# Refining a minibinder against an Actinomycetospora SRPBCC domain-containing protein

Target sequence: MGETSTAAVETTNYENEVRFAASPEAVYDALSTTTGVSGWWMPASGSGAEGGELRLSFPPGPGVMRVEVAEPSSRVVWSVLTCDFMPDWVGTRIHFALRAAEDEGTVLDFRHEGLTRRLDCFDQCRQGWDFYLASLHDHVDSGVGRPGNRHER

Starting binder: MSDERVKELFRRLFRIGLRNLMGGNELSEEEFERQFEKASAFIDGLSEKEKEELLERLEEIEYRQ

Predicted complex (target, then binder):
Amino acid sequence: MGETSTAAVETTNYENEVRFAASPEAVYDALSTTTGVSGWWMPASGSGAEGGELRLSFPPGPGVMRVEVAEPSSRVVWSVLTCDFMPDWVGTRIHFALRAAEDEGTVLDFRHEGLTRRLDCFDQCRQGWDFYLASLHDHVDSGVGRPGNRHER
Amino acid sequence: MSDERVKELFRRLFRIGLRNLMGGNELSEEEFERQFEKASAFIDGLSEKEKEELLERLEEIEYRQ
């Protein structure tokens, strides 16, 4: 892998790719419903439907996402309205793009627009997304994810 | 009311939340302090009444943990 210039590295968004055995519809349901999001990420309430507000219950206070796009089995986009546990996320966008895989599964192309090395939190947030995208995979393909509330028993 | 009390509880809860956000990983203390400073800056602008209300909310969140 060749080296990227310093400016390009600082502005490159966090991206990842996740492959599922499940259908695009099943992955979409995990992203577009509060029950779904609660299964892999954090306790969620409000609405995961397009135009709704998805509320994440989390110490020390909630995060609120506007669901900008929720195209069935195809795309989900959240914009971060508030985020008391990670203020640097405010104004960023989280993109989930789904496509069918050649063997009847799904490929998710994930991108957190605005989560770049210019943010102090980048390395920590990258590690978190690596973990939670694996949690999403396990939630969808096995029924058992690892959402964030597991540390507060 | 003392900023110290509100900030101490906010700090504890912020550390828990940030650790959960990162899948159980921890920041170095230097990085944590930078993130905490940003997240807690709004507390300095609160009235005494607003600080009391925030403290009550934080105590409820801590109790539920």

The binder has 65 residues and three helices. The site combines target loops, including F58 to G61 and D84 to M86, with helical residues such as D88, W89, C121, Q124 and Y132. Every structure and outcome here comes from computer prediction, not experiment. Each variant is built on and compared with the reference, the best design so far.

## I16->A/M22->Q

In helix 1, I16 grazes target P59 and M22 rests against target Q124. Computed binding drops sharply, and no reliable complex emerges. Both edits remove hydrophobic surface, a plausible cause, though either could be responsible.

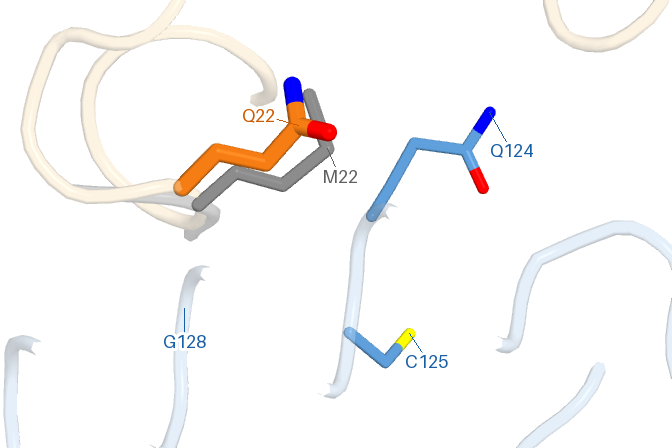
M22->Q beside target Q124, C125 and G128, with the old side chain gray, the new one orange and target residues blue. Dashes in these pictures mark polar contacts in a single prediction; the text goes by what most predictions agree on, which may be fewer bonds.

## Q35->E/K38->I

In helix 2, Q35 lies against target C121, while K38 forms salt bridges with target D88 and D120. This variant is a far poorer predicted binder, with no trustworthy placement. Removing a positive charge and adding a negative one near these aspartates probably turns attraction into repulsion.

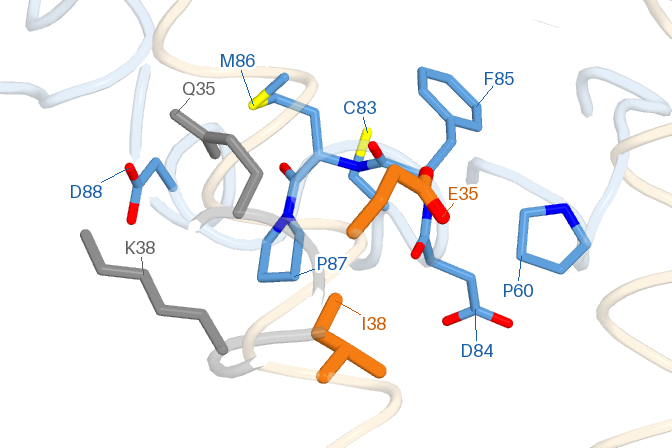
Q35->E/K38->I laid onto the reference pose, near target P60 and C83 to D88.

## N25->P/Q35->R

Loop residue N25 hydrogen-bonds to target Q127, and Q35 contacts target C121. Computed binding goes down. R35 hydrogen-bonds to target Q124 and the D120 backbone, but P25 only brushes Q127, and binder L21 loses target M86. Proline cannot donate a hydrogen bond and restricts the loop, which may outweigh arginine's gains.

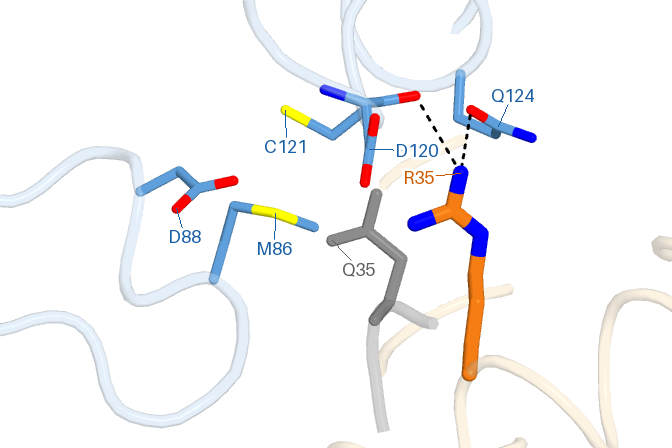
Q35->R near target D120, C121 and Q124.

## Q35->N/L58->D

This variant shortens Q35, the neighbor of target C121, and replaces L58, which skims target P60 from helix 3. Predicted binding falls steeply, leaving no dependable pose. Aspartate is a weak helix former and an awkward partner for a nonpolar proline ring, though the asparagine may also contribute.

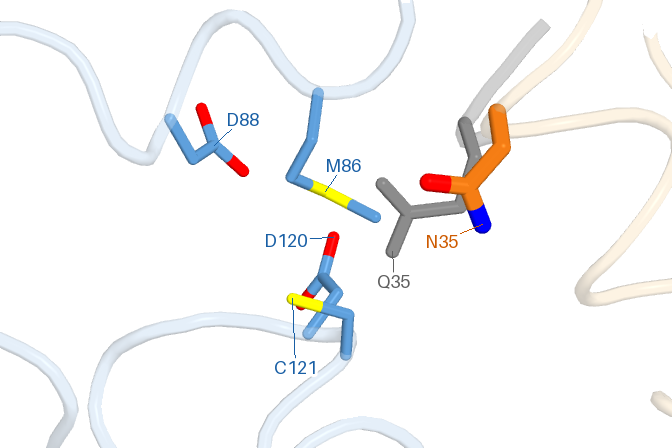
Q35->N near target M86, D88, D120 and C121.

## R34->Y

R34, in helix 2, makes only glancing contact with target D120. Computed binding holds about level. Y34 lies against D120 and hydrogen-bonds to it, while binder Q35 loses target C121, so gain and loss may cancel.

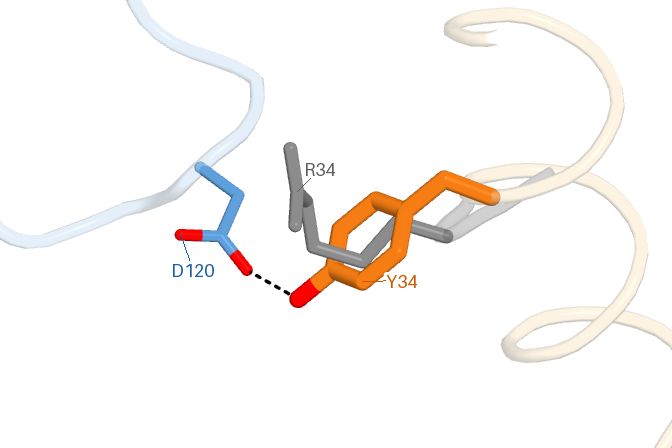
R34->Y beside target D120.

## L21->F/Q65->N

L21, in helix 1, nestles among target F58, F85, M86 and W89. The terminal Q65 brushes target P59 and R153. The result is a comparable predicted binder. F21 keeps leucine's partners and adds target C125, while N65 stays peripheral. The pocket seems to accept a ring, but binder Q35 and A39 lose target C121 and P87, respectively.

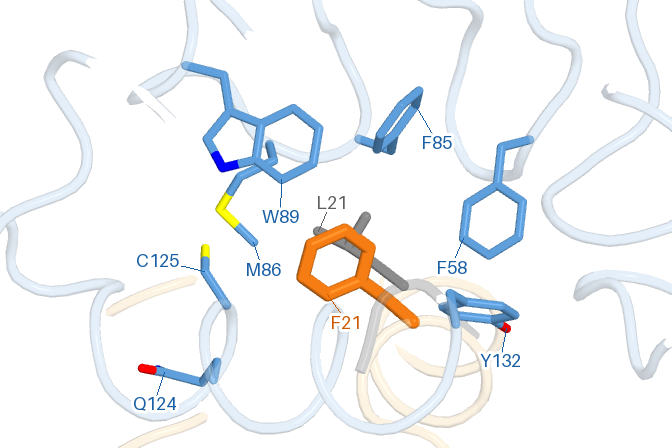
L21->F among target F58, F85, M86, W89 and C125.

## G23->M/L27->W

Both edits enlarge the loop after helix 1, where G23 grazes target F131, Y132 and R150, and L27 leans on target Q124. Computed binding declines. Yet M23 settles against F131 and Y132, and W27 reaches target M86 and C121 while hydrogen-bonding to Q124. Binder N25 adds packing with target Q127, although Q35 loses C121. The contacts do not readily explain the decline; the loop may need glycine's flexibility.

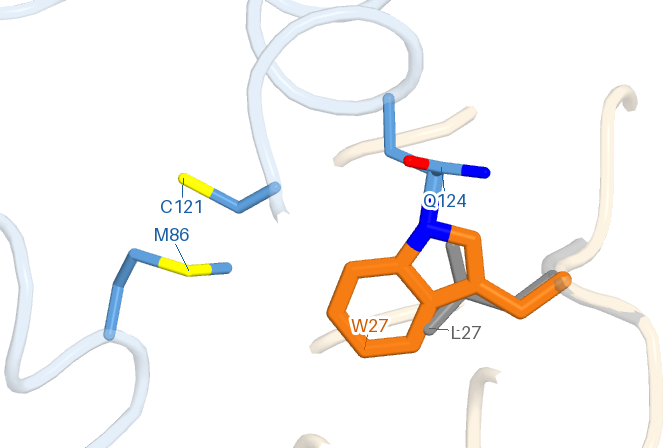
L27->W near target M86, C121 and Q124.

## N20->K/F36->Y

N20, in helix 1, contacts target F58 and makes a backbone hydrogen bond with target Y132. F36, in helix 2, has no consistent target partner. Computed binding goes up, and this variant becomes the reference. K20 keeps asparagine's interactions and extends to target H151, while Y36 stays out of contact. Lysine's reach is a likely explanation, but an indirect effect of tyrosine remains possible.

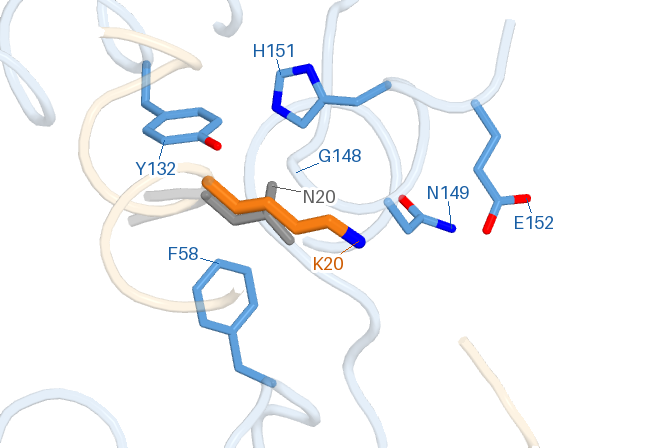
N20->K near target F58, Y132, G148 and H151.

## F10->V

F10, in helix 1, covers target P60. With valine there, the design is a much poorer predicted binder. V10 makes no lasting target contact, and binder L21 and L27 lose target M86 and Q124, respectively. A new salt bridge from binder R57 to target D84 does not compensate. Aromatic rings stack well on proline, and this one probably helps seat the whole helix.

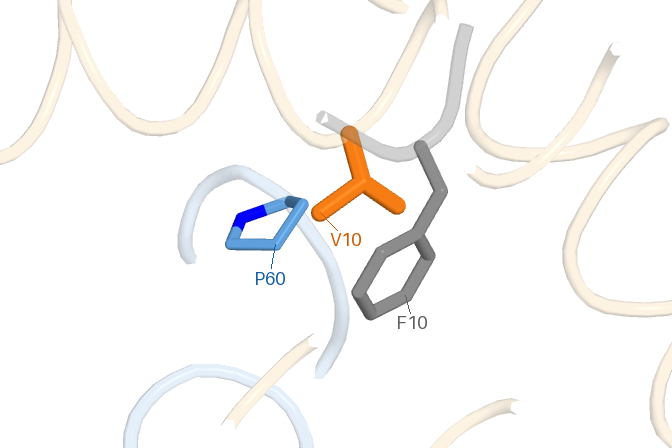
F10->V beside target P60.

## Q35->L/F42->K

In the current reference, Q35 touches target D120 and C121 and hydrogen-bonds to the D120 backbone. F42, further along helix 2, has no stable target contact. The variant is a better predicted binder and takes over as the reference.

L35 gives up the hydrogen bond but fits against D120, C121 and Q124, and binder K20 gains a hydrogen bond to the target G148 backbone. K42 finds no regular partner here. Nonpolar packing at 35 may suit this patch, and positive charge at 42 may suit the nearby acidic surface, but their effects cannot be separated.

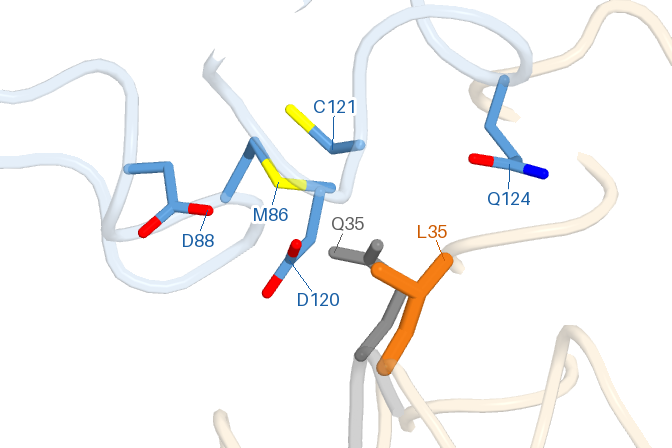
Q35->L near target D120, C121 and Q124.

## N25->R

This edit lengthens the loop residue that hydrogen-bonds to target Q127. Computed binding scarcely moves. R25 makes the same connection, suggesting that either polar side chain will serve.

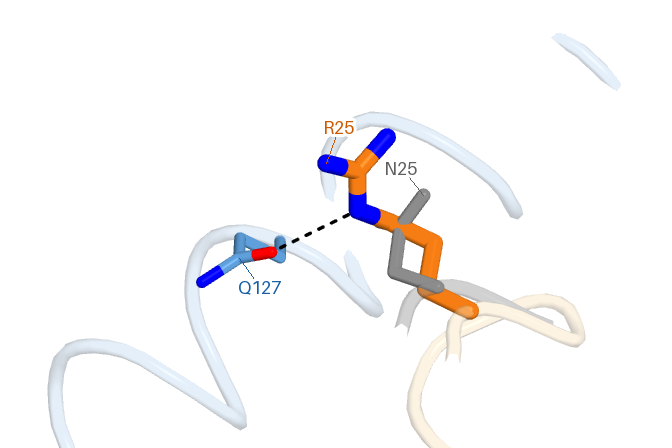
N25->R beside target Q127.

## A41->K

A41, in helix 2, has no persistent contact with the target. Predicted binding stays about the same. K41 also finds no partner, so extra positive charge seems to offer little at this position.

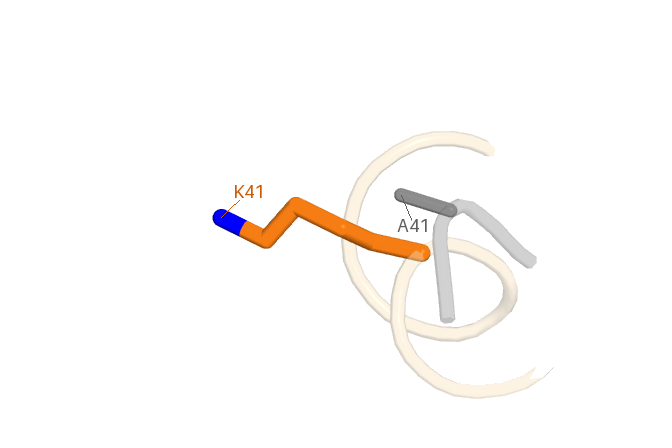
A41->K, with no target residue close enough to be drawn.

## L21->Q/E31->D

L21 occupies the target pocket of F58, F85, M86 and W89, while E31 in helix 2 just reaches target Q124. Computed binding is essentially unchanged. Q21 retains F58 and F85 and hydrogen-bonds to the F85 backbone. D31 hydrogen-bonds to Q124, while binder N25 loses its bond to target Q127. The new polar interactions may offset what is lost.

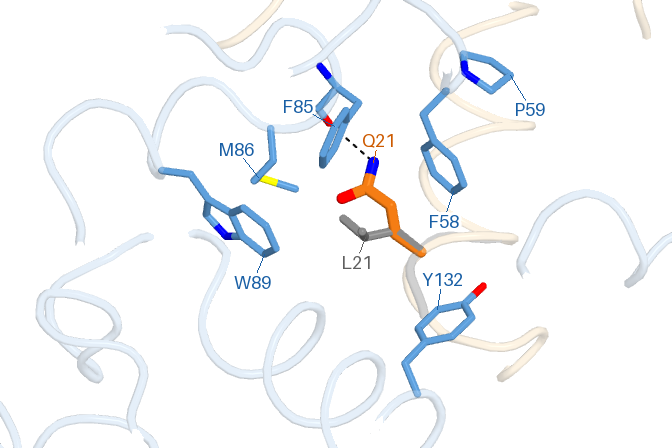
L21->Q among target F58, F85, M86 and W89.

## F14->T

F14 lies on target P60, one helical turn from binder F10. Computed binding rises, making this variant the reference. T14 contacts target F85 instead, and binder L18 and A39 join it there. Binder I61 gains P60, while L35 loses target D120. The smaller side chain probably lets the helices settle more closely around both target loops.

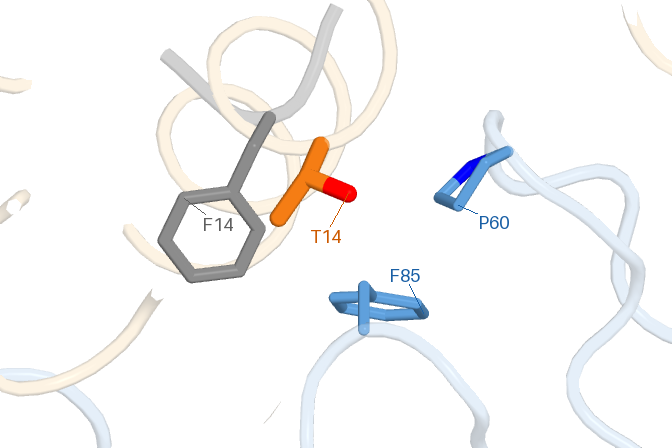
F14->T near target P60 and F85.

## L21->Q/R64->E

L21 still sits among target F58, F85, M86 and W89, and R64 in helix 3 has no regular partner. The variant is neither a better nor a poorer predicted binder. Q21 now hydrogen-bonds to target W41 and touches F58, F85, W89 and Y132. E64 stays out of contact, and binder A39 loses F85. Again, glutamine seems able to trade some packing for a hydrogen bond.

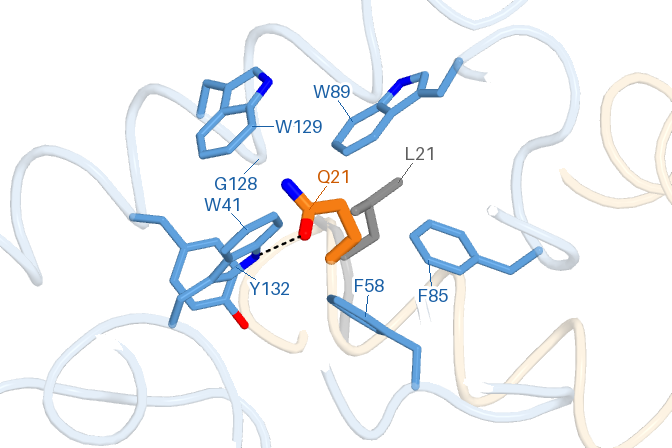
L21->Q among target W41, F58, F85, W89 and Y132.

## A39->K/I61->F

A39 in helix 2 rests on target F85, and I61 in helix 3 on target P59 and P60. Computed binding goes down heavily. K39 hydrogen-bonds to the F85 backbone, and F61 shifts toward target S57, F58 and P59. Binder L18 loses F85 and L58 loses P60. The added bulk probably disrupts a close fit, though neither edit is tested alone.

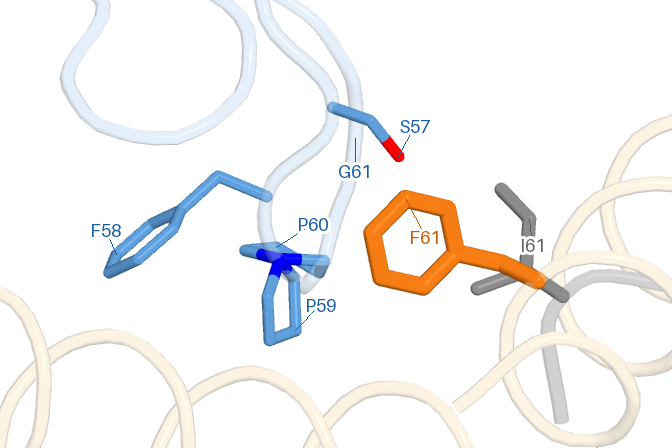
I61->F along target S57 to G61.

## The final design

The best design carries N20->K/F36->Y, Q35->L/F42->K and F14->T. It is a far better predicted binder than the start, with a confidently modelled interface. In this model, K42 forms a salt bridge with target D84, which was not seen when that edit first appeared.

Final binder: MSDERVKELFRRLTRIGLRKLMGGNELSEEEFERLYEKASAKIDGLSEKEKEELLERLEEIEYRQ

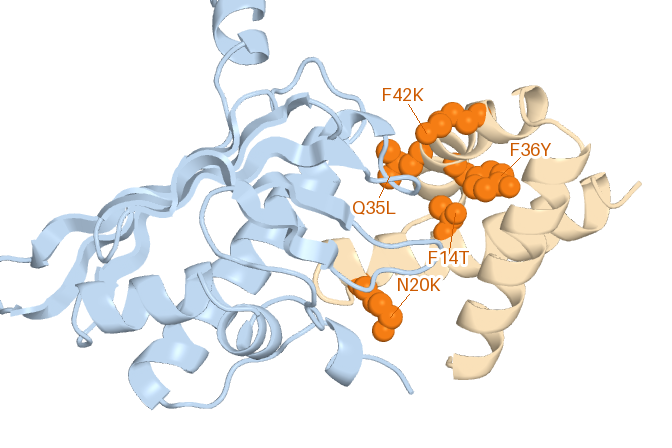
The final complex, with the target pale blue, the binder pale orange and side chains that differ from the start as orange spheres.

## What this target wants

The predictions favor nonpolar cover for target P59 and P60, supplied by binder F10, L13, I16, L58 and I61. Position 10 prefers its aromatic ring to valine, whereas 14 does better with threonine, which joins L18 and A39 around target F85. Binder L21 fills the pocket beside target F58 and W89, although variants with phenylalanine or glutamine fare similarly.

Judging from paired edits, the models also favor a long lysine at binder position 20, leucine at 35 against target C121 and Q124, and positive charge at 38 and 42 facing target D84, D88 and D120. Asparagine or arginine at 25 serves target Q127.

Avoid shrinking F10 to valine. With less certainty, since these edits come in pairs, avoid stripping hydrophobic surface from 16, 22 or 58, making the 35 and 38 patch more acidic, enlarging 39 and 61 together, or putting proline or extra bulk in the loop after helix 1.